# Shaping a nanobody for a DUF3299 protein

The binder covers a patch of helix, strand and loop on a DUF3299 domain-containing protein from Bacteroidota, where aromatic side chains lie alongside positively charged ones. All structures and outcomes here come from computation, and none has been checked at the bench.

Target: MTLIGVLFTATAFSLFSPSKLTWRELATVSFTEFYDTQKGIWSLEAGYPEQIFALRGKEIFITGYVLPVDNKGEIYALSAYPFSSCFFCGGAGPETVMGLEFATPPGRLPTDAVKTYSGKLVLVQKPENGFYFTLINVRPYTP

Starting nanobody: EVQLVESGGGVVQPGGSLRLSCVASRIDEPPYLLAWYRQTPGNQRDWLATIILSGRAIYADSVKGRFTVSRDNAKNTVYLQMNSLRPEDTALYYCRDIEDDYWGQGTLVTVSS

Here is the predicted structure of the unmutated complex.
């Protein structure tokens, strides 16, 4: 009889809890217009206060509305607002939306479901794809 | 932990008005994102409106022009003013704290002649 019983260590289970991130906190991010001389257009640059910047690259969890980004329902974002009133419909600013890059393809998610996700936070000052915030290695989280 | 309590429901005739309240307690600061939903029997809860701390509100198309959300942050209270009520507005009305994902218990609105 061998050694195997030690392998199931539930104790490691609680060592790495993600930090809660809220839309209230993300609303402290400032946005400043700049003229992009190469593209000939006005754009926005994010200014990240220290309490937000300190979270970059860290595991966080956040709750919001799940929104499809594509018409096939395969790419999703998380939003402070439901789809009809969100950033993509021109109803809210860029501080209200976060890109989701799932660790495992999630299947079809109900639009406007309120969900909590964890993942690693990525912050961009001058995004090319429109997301200032992205969560990567995303998975469902129960706080 | 947040506690949300809706009040102000009742029976009203079609075309009438009603004002619902949602009081948040056991909280150090007013909820940042607070939403109103309603539910009829056998159906999912339908989103109606969301209000942010600053007082800006966003509405579902089905209630734009008839319903107005406002808030009094000193009282930790959010209001739903419902005008031009129709029998189809009969439902349990809930408030929800989006960021902490808490629901109130609901207040019943009945619109009938």
């Amino acid at each position: 009889m061998t050694l195997i019983g030690v392998l199931f260590t539930a104790t490691a289970f609680s060592l790495f809890s993600p930090s809660k991130l809220t839309w209230r906190e993300l609303a402290t991010v400032s946005f400043t217009e700049f003229y992009d001389t190469q593209k000939g257009i006005w754009s926005l640059e994010a200014g990240y206060p220290e309490q937000i910047f300190a979270l970059r690259g860290k595991e966080i969890f956040i709750t919001g509305y799940v929104l499809p980004v594509d018409n096939k329902g395969e790419i999703y974002a998380l939003s402070a607002y439901p789809f009809s009133s969100c950033f993509f419909c021109g109803g809210a600013g860029p501080e209200t939306v976060m890109g989701l890059e799932f660790a495992t393809p999630p299947g079809r998610l109900p639009t406007d479901a309120v969900k909590t996700y964890s993942g690693k936070l990525v912050l961009v000052q001058k995004p090319e794809n429109g997301f200032y915030f992205t969560l990567i290695n995303v998975r469902p989280y129960t706080p | 932990e947040v506690q949300l309590v809706e009040s102000g429901g009742g029976v009203v005739q079609p075309g009438g008005s009603l004002r619902l309240s949602c009081v948040a307690s056991r909280i150090d600061e007013p909820p940042y994102l607070l939403a109103w939903y309603r539910q009829t029997p056998g159906n999912q809860r339908d989103w109606l409106a969301t209000i942010i701390l600053s007082g800006r509100a966003i509405y579902a198309d089905s209630v734009k022009g008839r319903f107005t959300v406002s808030r009094d942050n000193a009282k930790n209270t959010v209001y739903l003013q419902m005008n031009s009520l129709r029998p189809e507005d009969t439902a349990l009305y809930y408030c929800r704290d989006i960021e902490d994902d808490y629901w109130g218990q609901g207040t019943l609105v009945t619109v009938s002649s």

Numbering is sequential along each chain, not an antibody scheme. Substitutions are always in the binder. Each design is built on and compared with the template, the best sequence so far.

## 1. P30W + R56W

The backbone of P30 in CDR1 hydrogen-bonds to target R24, and R56 in CDR2 bonds to the backbone of target G91. What do two tryptophans do here?

They are expected to hurt. No reliable binding pose emerges. Tryptophan may be too bulky, or a poor stand-in for arginine's flexible hydrogen-bond donor.

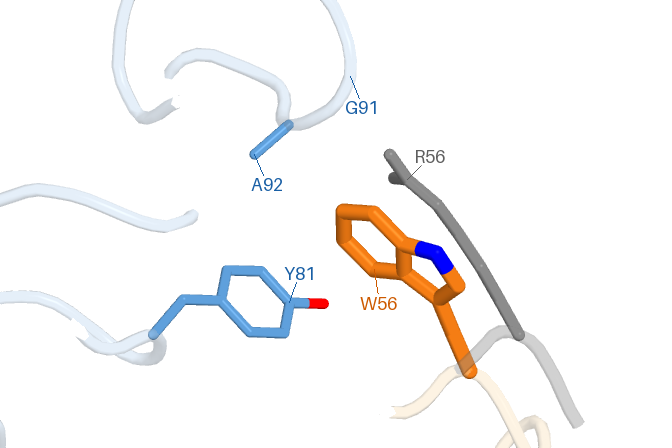
R56W near target Y81, G91 and A92, with the old side chain gray, the new one orange and target residues blue. Each close-up shows one of several predicted models, with close polar atoms joined by dashes; the description keeps to bonds found in a majority of the models.

## 2. R56Y + I58T

In CDR2, R56 bonds to target G91, while I58 rests against target Y81 and S85. How do tyrosine and threonine compare?

This pair is expected to hurt, and the docking becomes uncertain. Threonine offers less nonpolar surface and tyrosine lacks arginine's charge, but their effects cannot be separated.

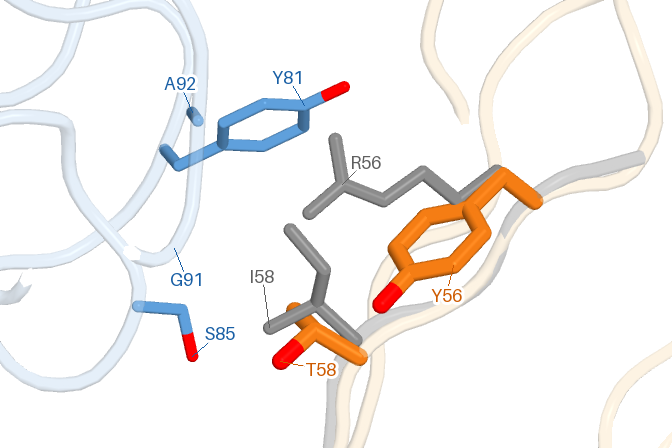
I58T + R56Y, overlaid on the template's pose, with target Y81, S85, G91 and A92.

## 3. E29W + I52W

E29 in CDR1 forms a salt bridge with target R24, and I52 in CDR2 leans on target Y81. Do large rings suit these sites?

The change is expected to hurt. The model cannot place the binder with confidence. Removing the acid rules out the salt bridge, and W52 may crowd the target's tyrosine.

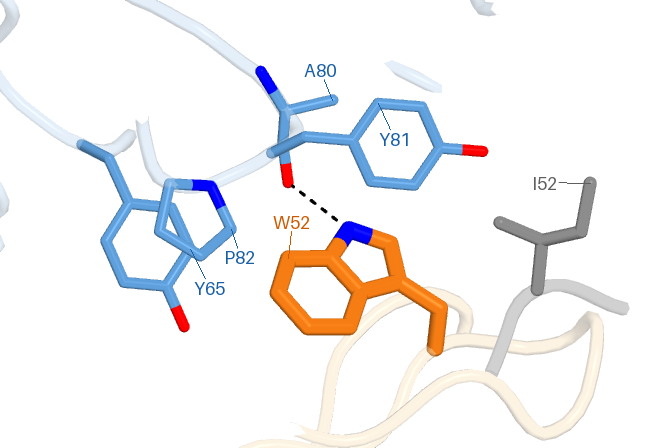
I52W with target Y65, A80, Y81 and P82.

## 4. Y32R + E99N

Y32 in CDR1 lies against target W23, R24 and A27. E99 in CDR3 touches target T22 and W23, bonding to the latter's backbone. What happens when both charges change?

Binding is expected to suffer, and no dependable pose results. Adding positive charge and removing negative charge near target R24 may be unfavorable.

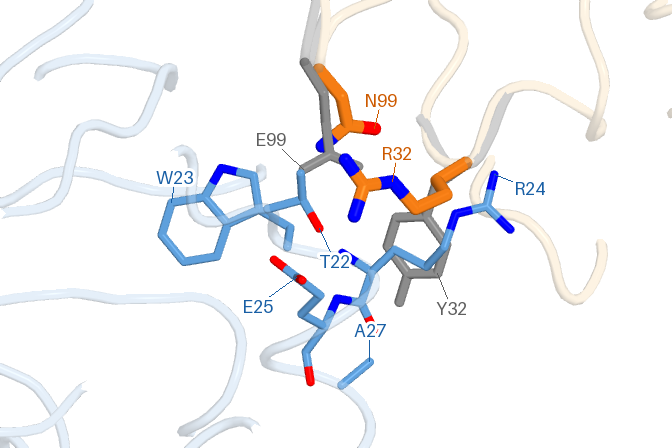
Y32R + E99N, overlaid on the template's pose, with target T22, W23, R24, E25 and A27.

## 5. I58R + D101N

I58 touches target Y81 and S85, and D101 in CDR3 sits against target V114. What follows from adding an arginine and neutralizing an acid?

The pair is expected to help and becomes the template. R58 keeps isoleucine's partners, reaches target G91 and A92, and hydrogen-bonds to the G91 backbone. N101 stays against V114. Arginine's reach plausibly contributes, though a neutral amide may also suit the nonpolar valine better.

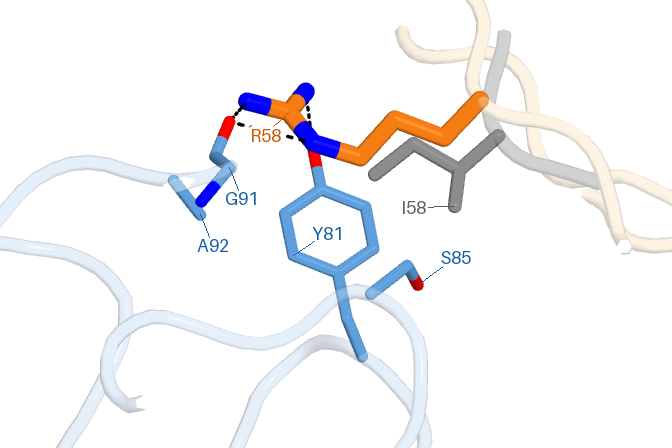
I58R with target Y81, S85, G91 and A92.

## 6. P31D + N101M

P31 in CDR1 only grazes target R24, while N101 contacts target V114. How does an acid near the arginine fare alongside methionine near the valine?

The combination is expected to hurt badly, leaving no trustworthy pose. Although both pairings look complementary, losing proline may loosen CDR1, and methionine may not fit.

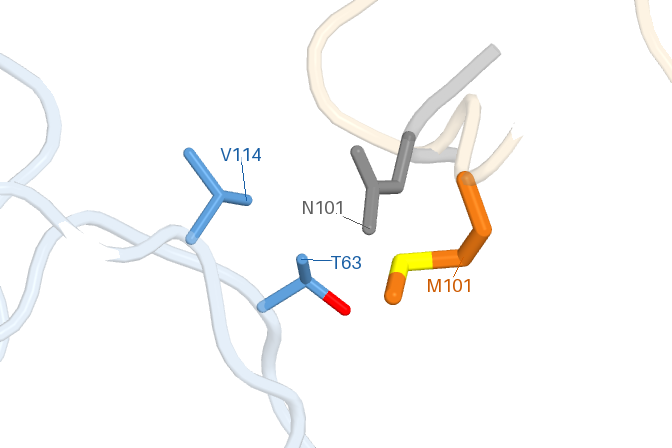
N101M, overlaid on the template's pose, with target T63 and V114.

## 7. L53I + R58I

L53 in CDR2 brushes target R24, and R58 spans target Y81, S85, G91 and A92. What does isoleucine do at both positions?

It is expected to hurt. I53 remains marginal, while I58 touches only Y81 and loses the bond to G91. This suggests that arginine's length and polar tip matter, although L53I could share the blame.

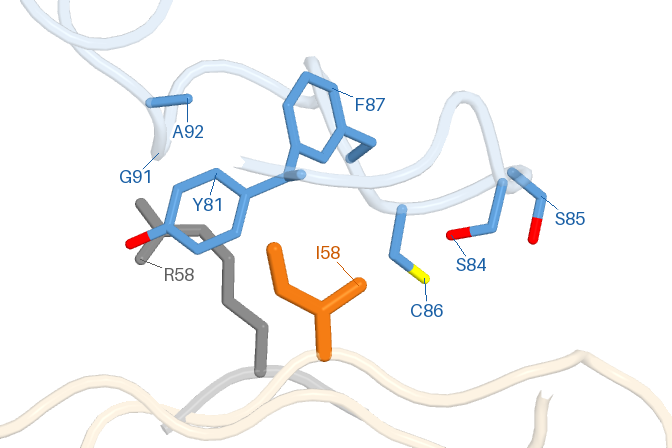
R58I with target Y81, S84, S85, C86, F87, G91 and A92.

## 8. Y32W + I52L

Y32 rests on target W23 and R24, and I52 on target Y81. How do a larger ring and a differently branched chain perform?

They are expected to hurt considerably. The binder's position becomes unclear. Both substitutions keep their chemical class, so shape may be the problem.

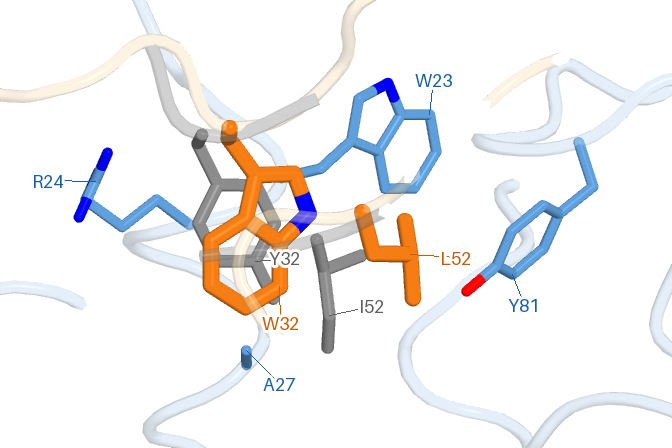
Y32W + I52L with target W23, R24, A27 and Y81.

## 9. P30Q + Y32F

P30 bonds through its backbone to target R24, and Y32 meets target W23 and R24. What comes of removing proline's ring and tyrosine's hydroxyl?

This design is expected to hurt markedly and yields no convincing pose. Proline may hold CDR1 in shape, or the hydroxyl may suit the polar surroundings of R24.

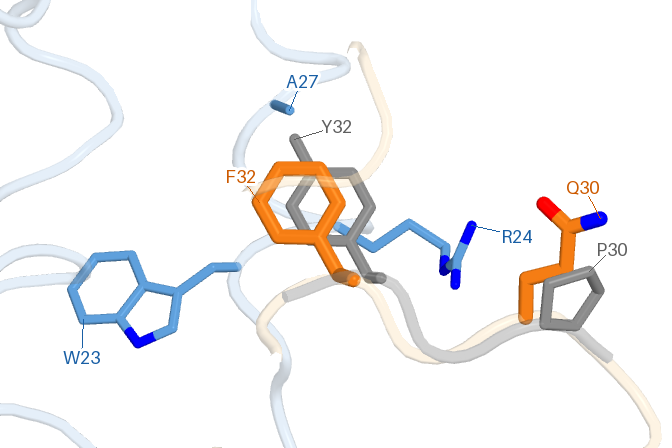
Y32F + P30Q with target W23, R24 and A27.

## 10. P30S + T50N

P30 makes its backbone bond to target R24, while T50 in CDR2 sits against target Y81. Do serine and asparagine change the picture?

They are expected to hurt. Yet S30 keeps the backbone bond and N50 still touches Y81, so the contacts do not explain the result.

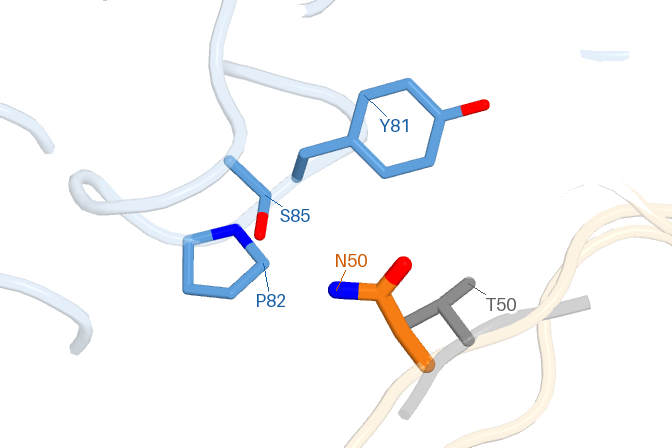
T50N with target Y81, P82 and S85.

## 11. N101I

N101 lies against target V114. Does a hydrophobic side chain suit this hydrophobic neighbor?

On its own, the substitution is expected to hurt severely, with no credible pose. Since aspartate and asparagine both fit here, CDR3 may need their compact, polar shape.

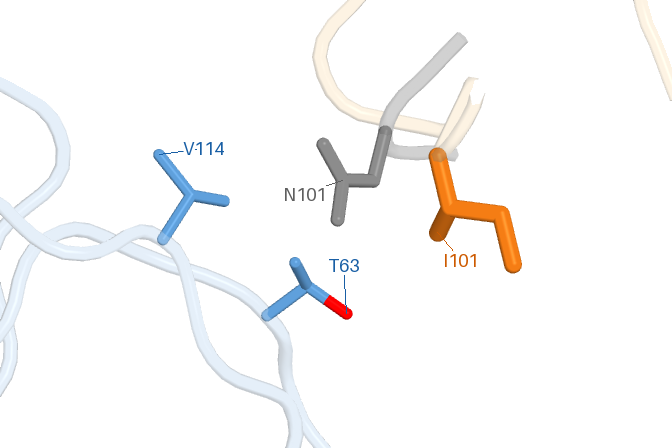
N101I, overlaid on the template's pose, with target T63 and V114.

## 12. P31D + E99V

P31 skims target R24. E99 contacts target T22 and W23 and bonds to the W23 backbone. What if CDR1 gains an acid while CDR3 loses one?

The exchange is expected to hurt greatly, and the docking is unresolved. Valine's side chain cannot hydrogen-bond, but P31D, shared with design 6, may also be responsible.

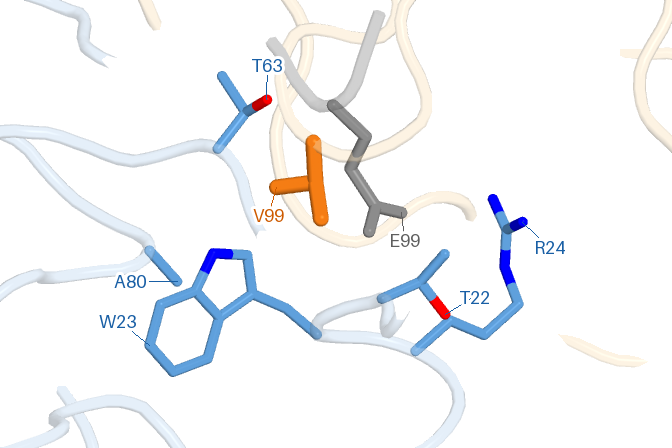
E99V with target T22, W23, R24, T63 and A80.

## 13. R96D + N101S

R96 and N101, both in CDR3, flank target V114. How do shorter side chains fare?

Shortening them is expected to hurt. No firm pose is found. Both may fall short of the valine, and the charge reversal could disturb the loop.

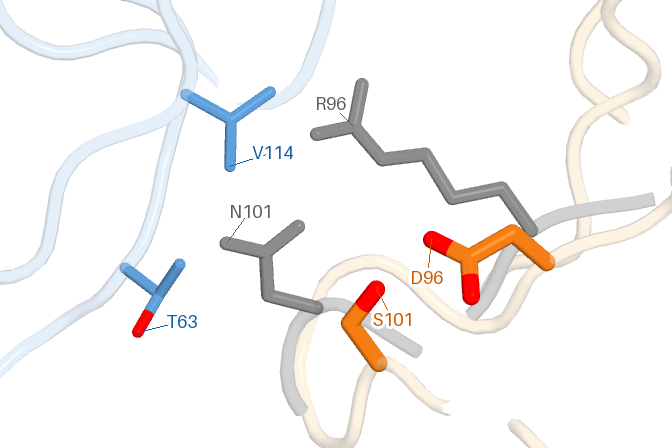
N101S + R96D with target T63 and V114.

## 14. I52V + S54D

I52 touches target Y81, while nearby S54 has no lasting target contact. What do a smaller branch and an added acid bring to CDR2?

Together they are expected to help greatly, and this becomes the template. V52 still meets Y81 and D54 finds no steady partner, so the contacts leave the gain unexplained. A better-fitting loop or longer-range charge attraction is possible.

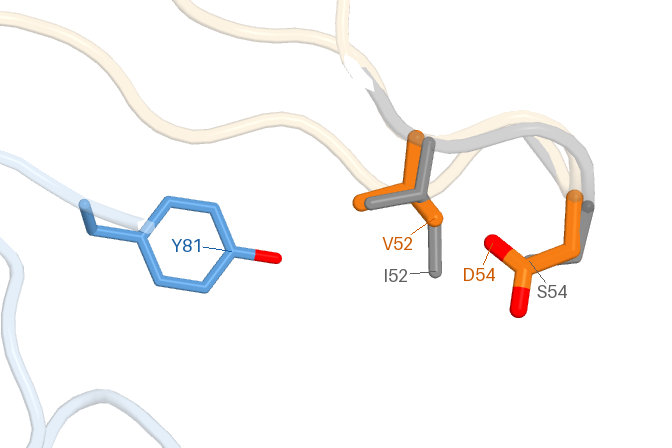
I52V + S54D with target Y81.

## 15. Y32F + R58V

Y32 contacts target W23 and R24, while R58 stretches from target Y81 to the G91 backbone. What happens when both become nonpolar?

The pair is expected to hurt heavily, and the pose is no longer reliable. Valine lacks arginine's reach and hydrogen bonding, consistent with design 7, but Y32F may contribute too.

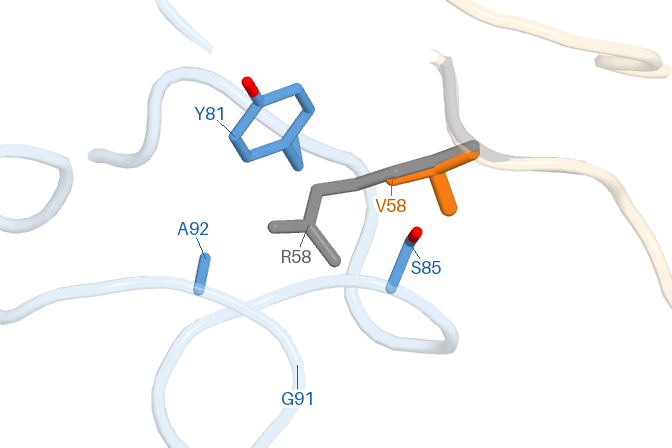
R58V, overlaid on the template's pose, with target Y81, S85, G91 and A92.

## 16. D100N

D100 in CDR3 forms a salt bridge with target K20. What does the matching neutral amide do?

It is expected to help and becomes the template. N100 hydrogen-bonds to K20 instead, while a backbone bond from binder E99 to target T63 disappears. The contacts alone do not explain the gain, though an amide may cost less to pull out of water.

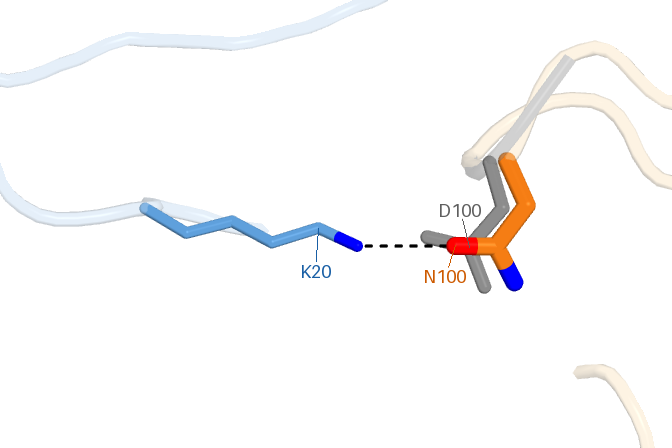
D100N with target K20.

## What this target wants

Design 16 is the best overall, carrying I52V + S54D + I58R + D100N + D101N. It ranks far above the start in predicted binding, with a confidently modelled interface.

Final nanobody: EVQLVESGGGVVQPGGSLRLSCVASRIDEPPYLLAWYRQTPGNQRDWLATIVLDGRARYADSVKGRFTVSRDNAKNTVYLQMNSLRPEDTALYYCRDIENNYWGQGTLVTVSS

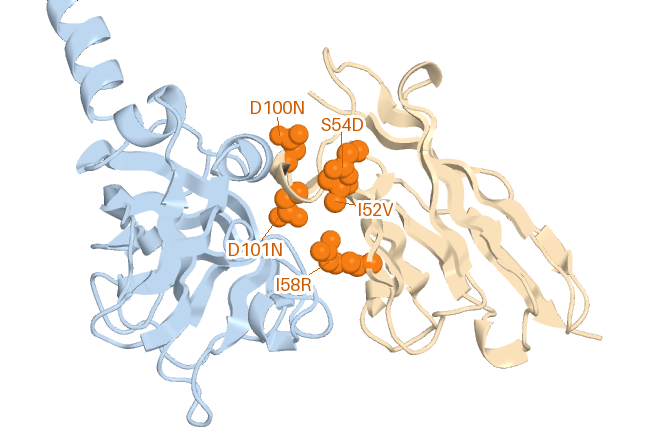
The final complex, with the target pale blue, the binder pale orange and the changed side chains as orange spheres.

Around target W23 and R24, the predictions favor keeping the binder's E29 for its salt bridge, Y32 for aromatic packing and E99 for its bond to the target backbone. Around target Y81, they favor L33, a compact T50 and the long, hydrogen-bonding R58, with V52 and D54 supported only as a pair. Binder W47 covers target P82 and S85, while Y37 and I98 meet target Y65, though none of these three is varied.

In CDR3, the predictions favor asparagine at 100 facing target K20, with R96 and the small, polar N101 beside target V114. They most directly disfavor isoleucine at 101. From paired substitutions, they also caution against replacing the CDR1 prolines or Y32, enlarging position 52, or shortening R58.